The binder, a nanobody, covers a surface of a bacterial lipocalin-like domain-containing protein where β-strands meet several loops, one of them rich in glycine. Every structure here is predicted, and every binding outcome is inferred from those structures rather than measured.

Target: MKWILALMAVSALTASAADISGNWKATAEGPNGAMERTFVFKVEGNKVTGESNSSMMGKSTISDGKVEGDTVTFTLNGKFGDQEVKLNYKGKINGNEIKFSSEMAGGGGGGAPIEWTAKKQ

Starting binder: QVQLVESGGGLVQPGGSLRLSCAASGFTFSEYDMYWVRQAPGKGPEWLSHMSPGSGTTKYTDSVKGRFTISRDNAKNTLYLQMNSLKPDDTAVYYCVALKYFNPEDLYWGQGTQVTVSS

In silico complex, binder last:
């Protein structure tokens, strides 16, 4: 009886999603040295929306964003020159830090994922 | 070590011509999409021209179409931009850019070459 009630309470508490809302700056090692990208996230329940900026791609928008526990995933929709591109991001949240990996959506990517470290601003 | 080194920039009068070169090393040049990008003072990057690796497919932004010609010599690992009918608005730093086939966030680019169009 006592253990069954404790399990139900723990299960309810562990359903909460991390709140990563706010401004983040991400850095990665690129071919020409360090790369930077900013994110603005808004979390409602487990749903993540927002946008990102970088110097080479400009403004990009987030779709299909979700957070489950310490894992966040989303698609970044942007442009590269005159071509629309989609990038898949998967992150592990640790406090004010997120470790992202990114790669092209749609199966055209044969290269290694890009590894980002994001810090909350 | 990947390198892209642009050259051929300089001062030219309106209506003049320049040919830019980009020497590439440290990667398989023939397998990469290549771009010319320019950045004028106080402005964001402008993607001018694209050349695909296989078919030699070329694309141009409207502001340079008909005046600029992108080409590549895969045997020499060199990208070119022939620029004709130059205007003061073409004044910028010009960058050669190589895209890894699969991730547009994984770019190689050089330090650029200055082009100045002035009387």

Numbering runs sequentially along each chain, not by an antibody scheme. Every substitution is made in the binder, on the template, meaning the best design so far. The first template has no reliably modelled position on the target.

## Trial 1: positions 102 and 106

F102->D and D106->E put acidic side chains at two CDR3 positions with no established contacts. The predicted binding call is a loss. The binder still cannot be placed, so contacts offer no explanation, and the template stays.

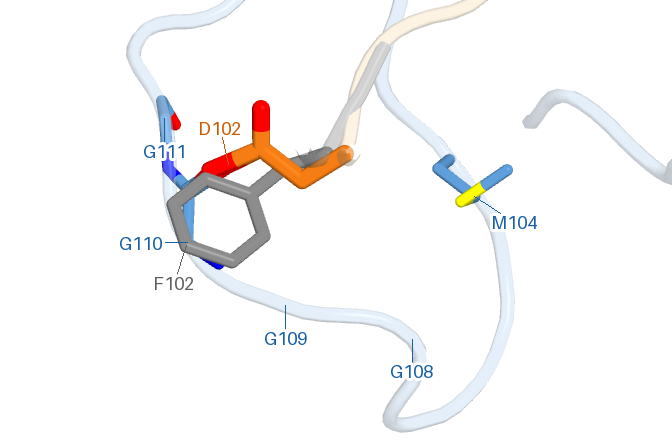
F102->D near target M104 and G108 to G111, with the old side chain gray, the new one orange and target residues blue. Each close-up shows one of several predicted models, with close polar atoms joined by dashes; a bond that most other predictions lack is treated as absent in the text.

## Trial 2: positions 101 and 106

Y101->S removes a CDR3 ring and D106->M removes a charge, again with no known partners. The pair is worth a look because it leaves predicted binding about where it was. The placement remains uncertain, and neither substitution is kept.

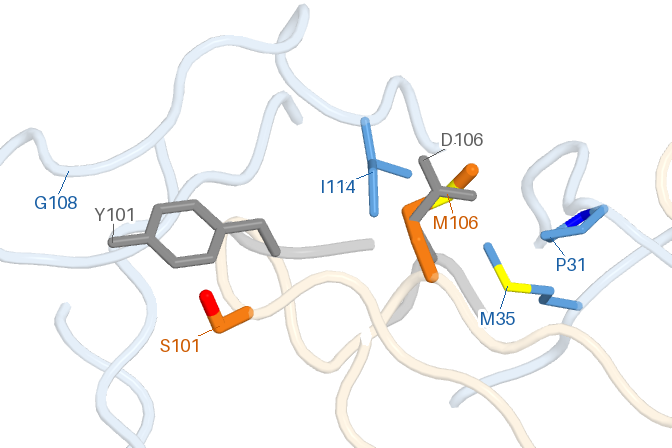
Y101->S and D106->M with target P31, M35, G108 and I114.

## Trial 3: position 106

D106->Y trades the same aspartate for an aromatic ring. With it present, the binder's hold is expected to loosen. No dependable complex emerges to suggest why, and the template is unchanged.

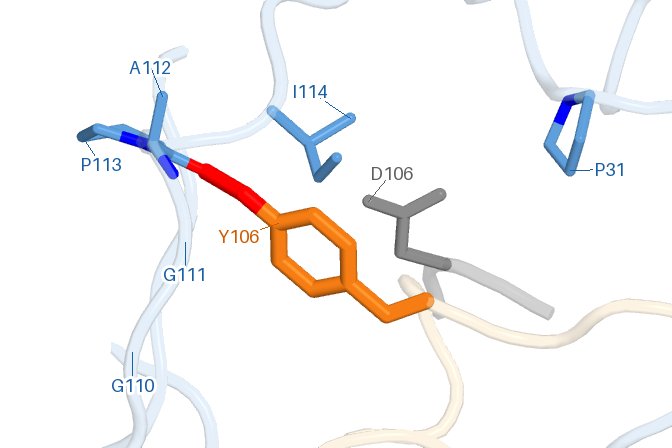
D106->Y with target P31 and G110 to I114.

## Trial 4: positions 104 and 106

P104->I and D106->G alter CDR3 residues whose contacts are still unknown. Introduce them and predicted binding declines. The binder remains unplaced. Losing a proline and adding a glycine may make the loop too flexible, and both are dropped.

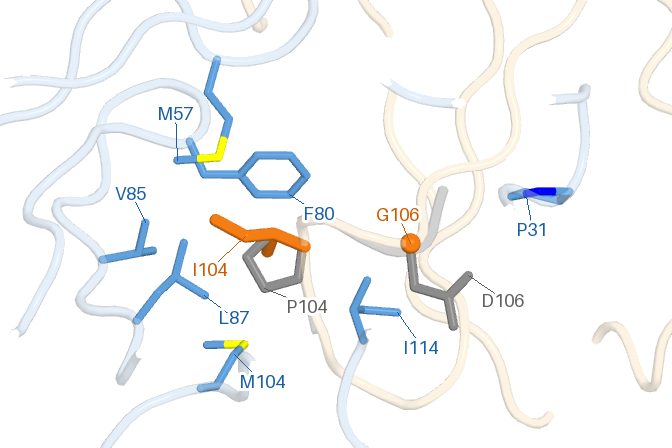
P104->I and D106->G with target P31, F80, M104 and I114.

## Trial 5: positions 107 and 108

L107->Y and Y108->F change the end of CDR3, where neither residue has a defined partner. This binder should bind more avidly than the template, the prediction says, and it takes over that role.

A credible complex now appears. Y107 lies against target M56 and F80, and F108 against target P31 and N32. Aromatic rings pack well on methionine, phenylalanine and proline, so they plausibly anchor the loop, though this trial cannot divide the credit.

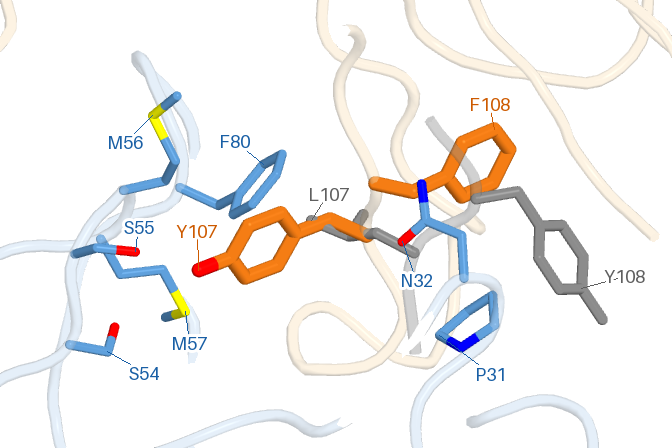
L107->Y and Y108->F with target P31, N32, M56 and F80.

## Trial 6: positions 35 and 97

Y35->L replaces a CDR1 residue that rests on target F80 and hydrogen-bonds to target Q83. V97->G removes a side chain that grazes the same F80. Together they render the binder less potent in the prediction. Its placement becomes uncertain, perhaps because smaller residues leave F80 poorly enclosed. Neither is kept.

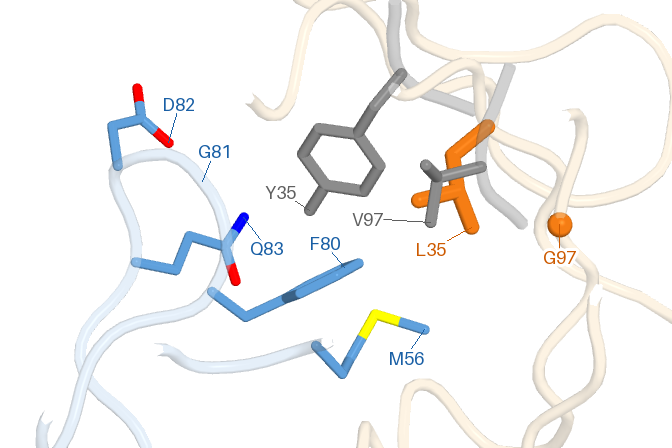
Y35->L and V97->G with target M56, F80 and Q83.

## Trial 7: position 103

N103->R lengthens a CDR3 residue that only brushes target M104, A112 and I114. The computed binding call is a gain, and R103 joins the template. It hydrogen-bonds to the backbone of target A112. A glycine-rich loop offers mostly backbone, which a long hydrogen-bond donor is probably well suited to reach.

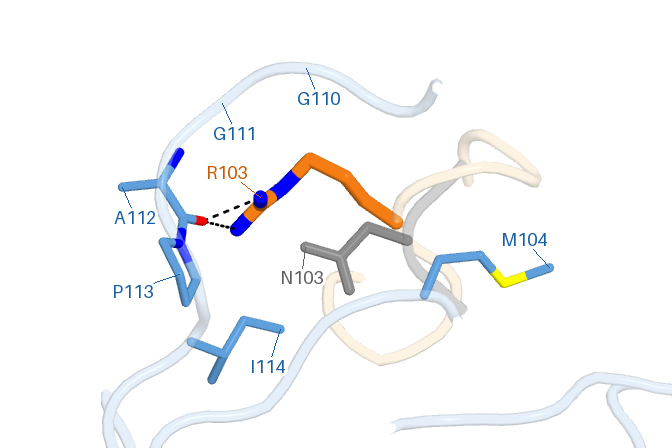
N103->R with target M104 and G110 to I114.

## Trial 8: positions 106 and 108

D106->Y and F108->Y change residues that both touch target P31, with F108 also meeting target N32. The pair deserves a look because it impairs predicted binding.

Y106 spreads over target G30, P31 and I114, but Y108 retains only P31, and binder V2 loses its own contact with P31. Those losses may outweigh the added packing. The template stands.

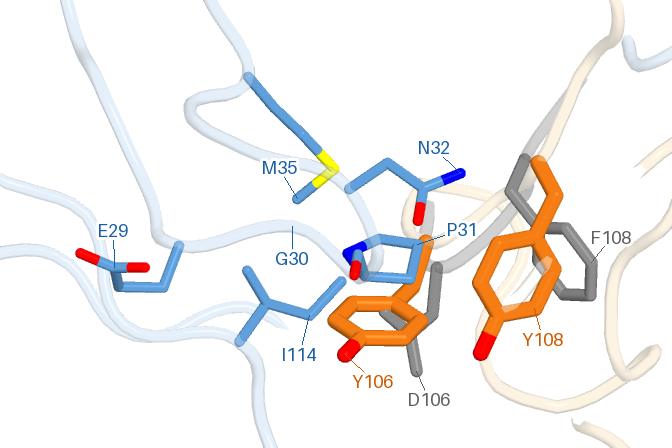
D106->Y and F108->Y with target G30, P31, N32 and I114.

## Trial 9: position 33

D33->P changes a CDR1 residue in marginal contact with target Q83. Provided the proline is present, the modelled hold loosens sharply, and the binder no longer settles on the target. So faint a contact hardly explains this; proline may instead distort the CDR1 backbone. D33 stays.

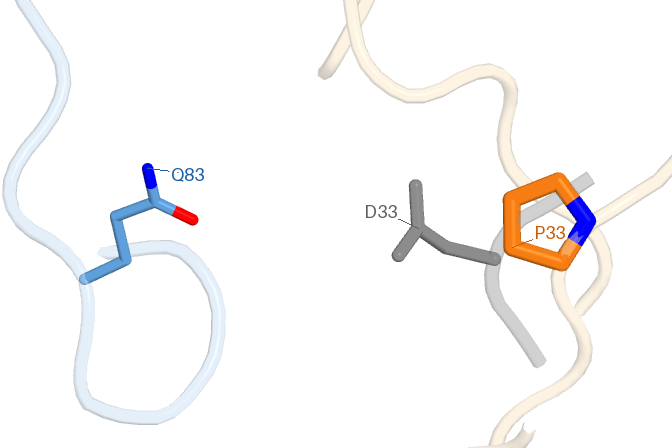
D33->P with target Q83.

## Trial 10: position 107

Y107->L restores the starting residue in place of the ring lying on target M56 and F80. Introduce it and you get a steep decline in predicted binding, with no reliable complex left. This isolates Y107 as important, presumably because leucine cannot cover the same surface. The tyrosine is retained.

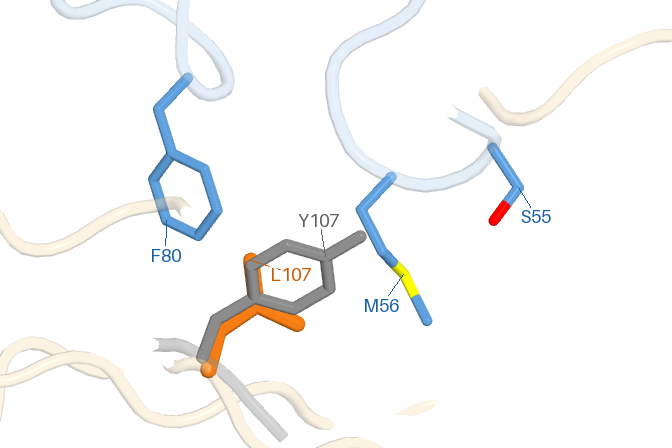
Y107->L with target S55, M56 and F80.

## Trial 11: positions 101 and 105

Y101->W enlarges a ring touching target Q83 and M104. E105->Y replaces a glutamate that forms a salt bridge with target R37, hydrogen-bonds to target Y89 and S102, and packs against target L87, Y89 and W116. This binder is expected to bind less avidly than the template, which stays.

On the target, W101 meets F80, Q83 and V85, hydrogen-bonding to Q83, while Y105 lies on F80, V85 and L87. Binder F102 gains a backbone hydrogen bond to target G110, but binder P104 loses target F80 and V85. The new contacts probably cannot repay the glutamate's polar network, although either substitution could be responsible.

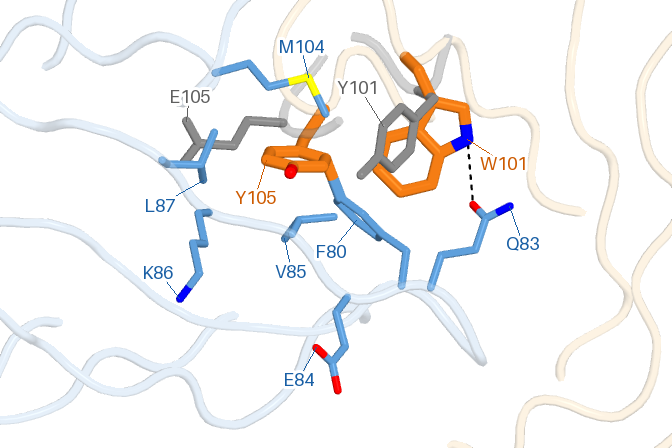
Y101->W and E105->Y with target F80, Q83, V85 and L87.

## Trial 12: positions 101 and 103

Y101->F takes the hydroxyl from the ring beside target Q83 and M104, and R103->Y replaces the donor to the target's A112 backbone. They render the binder less potent, as modelled, and are discarded.

F101 finds no lasting partner, Y103 rests on target G109 and G111 without the hydrogen bond, and binder P104 leaves target L87. The missing bond is a plausible cause, but is not isolated here.

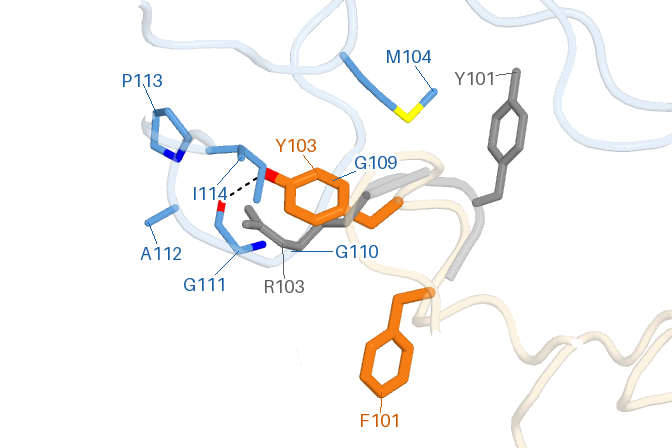
Y101->F and R103->Y with target M104 and G109 to I114.

## Trial 13: position 50

H50->K changes a CDR2 residue that hydrogen-bonds to target D82 and packs against it and target Q83. The predicted call is a loss, so H50 stays. Despite its positive charge, K50 does not pair with D82 and only skims Q83, and binder Y35 loses its bond to Q83. Histidine's compact shape seems to fit here better.

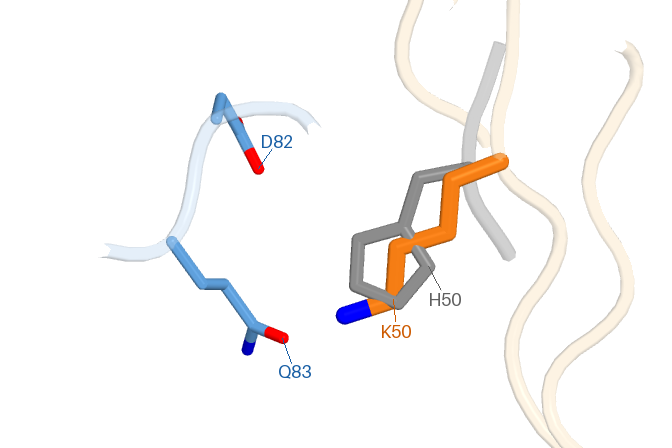
H50->K with target D82 and Q83.

## Trial 14: position 35

Y35->T shortens the residue hydrogen-bonded to target Q83. It merits a look because it severely impairs predicted binding, leaving the binder without a dependable position. Both smaller residues tried here accompany a loss of placement, suggesting that the ring's bulk matters. Y35 remains.

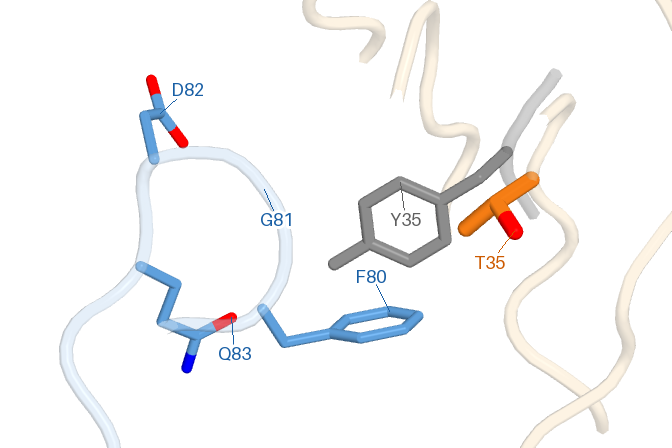
Y35->T with target F80 to Q83.

## Trial 15: positions 102 and 106

F102->Y adds a hydroxyl to a ring lying on target G108 and G109, and D106->Y replaces the aspartate against target P31. Provided both are present, the hold is predicted to tighten greatly, and this becomes the template.

Y102 shifts to target G110, Y106 covers target G30, P31 and I114, and binder Y107 gains a hydrogen bond to the target's M56 backbone. Binder P104 loses target L87, and Y35 loses its bond to target Q83, so that bond appears dispensable.

D106->Y fared poorly both before the binder had a defined position and alongside F108->Y. Its value may depend on its neighbors, but F102->Y could equally drive this gain.

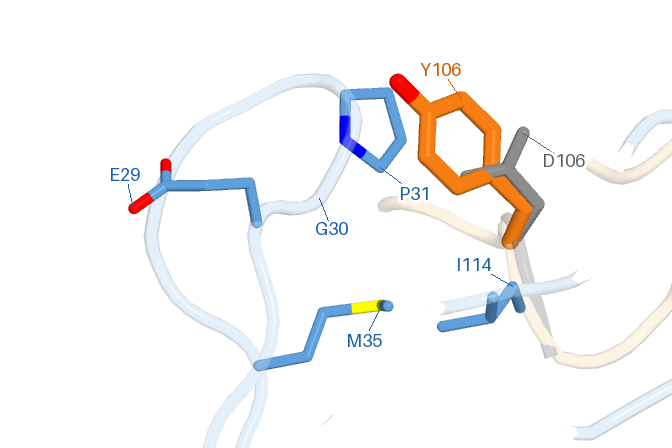
D106->Y with target E29, G30, P31, M35 and I114.

## Trial 16: position 108

F108->Y, now alone, adds a hydroxyl to the ring on target P31 and N32. Introduce it and predicted binding falls, so F108 is kept.

Y108 touches only P31, while binder V2 loses target P31 and N32 and binder V37 loses target M56. New contacts of binder Y102 with target G109 and binder W109 with target N32 evidently do not compensate. The hydroxyl may crowd this spot, which would also fit trial 8.

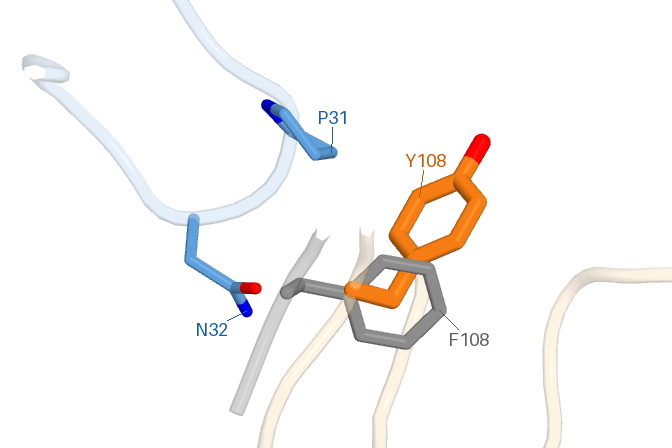
F108->Y with target P31 and N32.

## What the target wants

The best design comes from trial 15 and carries F102->Y, N103->R, D106->Y, L107->Y and Y108->F. It has a confidently modelled interface and is predicted to bind far better than the starting binder.

Final binder: QVQLVESGGGLVQPGGSLRLSCAASGFTFSEYDMYWVRQAPGKGPEWLSHMSPGSGTTKYTDSVKGRFTISRDNAKNTLYLQMNSLKPDDTAVYYCVALKYYRPEYYFWGQGTQVTVSS

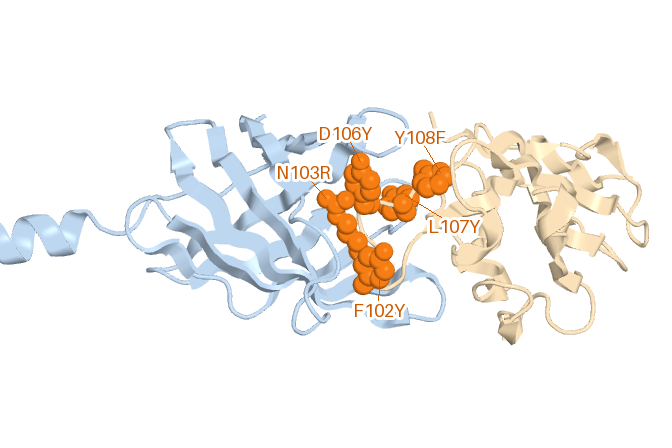
The final complex, with the target pale blue, the binder pale orange and side chains that differ from the start as orange spheres.

The predictions favor nonpolar cover over target M56 and F80. Binder Y107 and framework W47 touch both and hydrogen-bond to the M56 backbone. Binder V37, P45, Y95, V97 and W109 surround M56, while binder L99 and P104 meet F80. Around target P31, the favored arrangement is phenylalanine at binder position 108 beside V2, with tyrosine at 106, a residue that has improved predicted binding only together with Y102.

The favored polar partners are binder R103 for the target's A112 backbone and binder E105 for target R37, Y89 and S102. Binder K59 also forms a salt bridge with target D82.

The predictions argue against leucine at binder position 107, tyrosine at 108, proline at 33, lysine at 50 and smaller residues at 35. Less certainly, since each was tested in a pair, they disfavor trading R103 or E105 for a ring.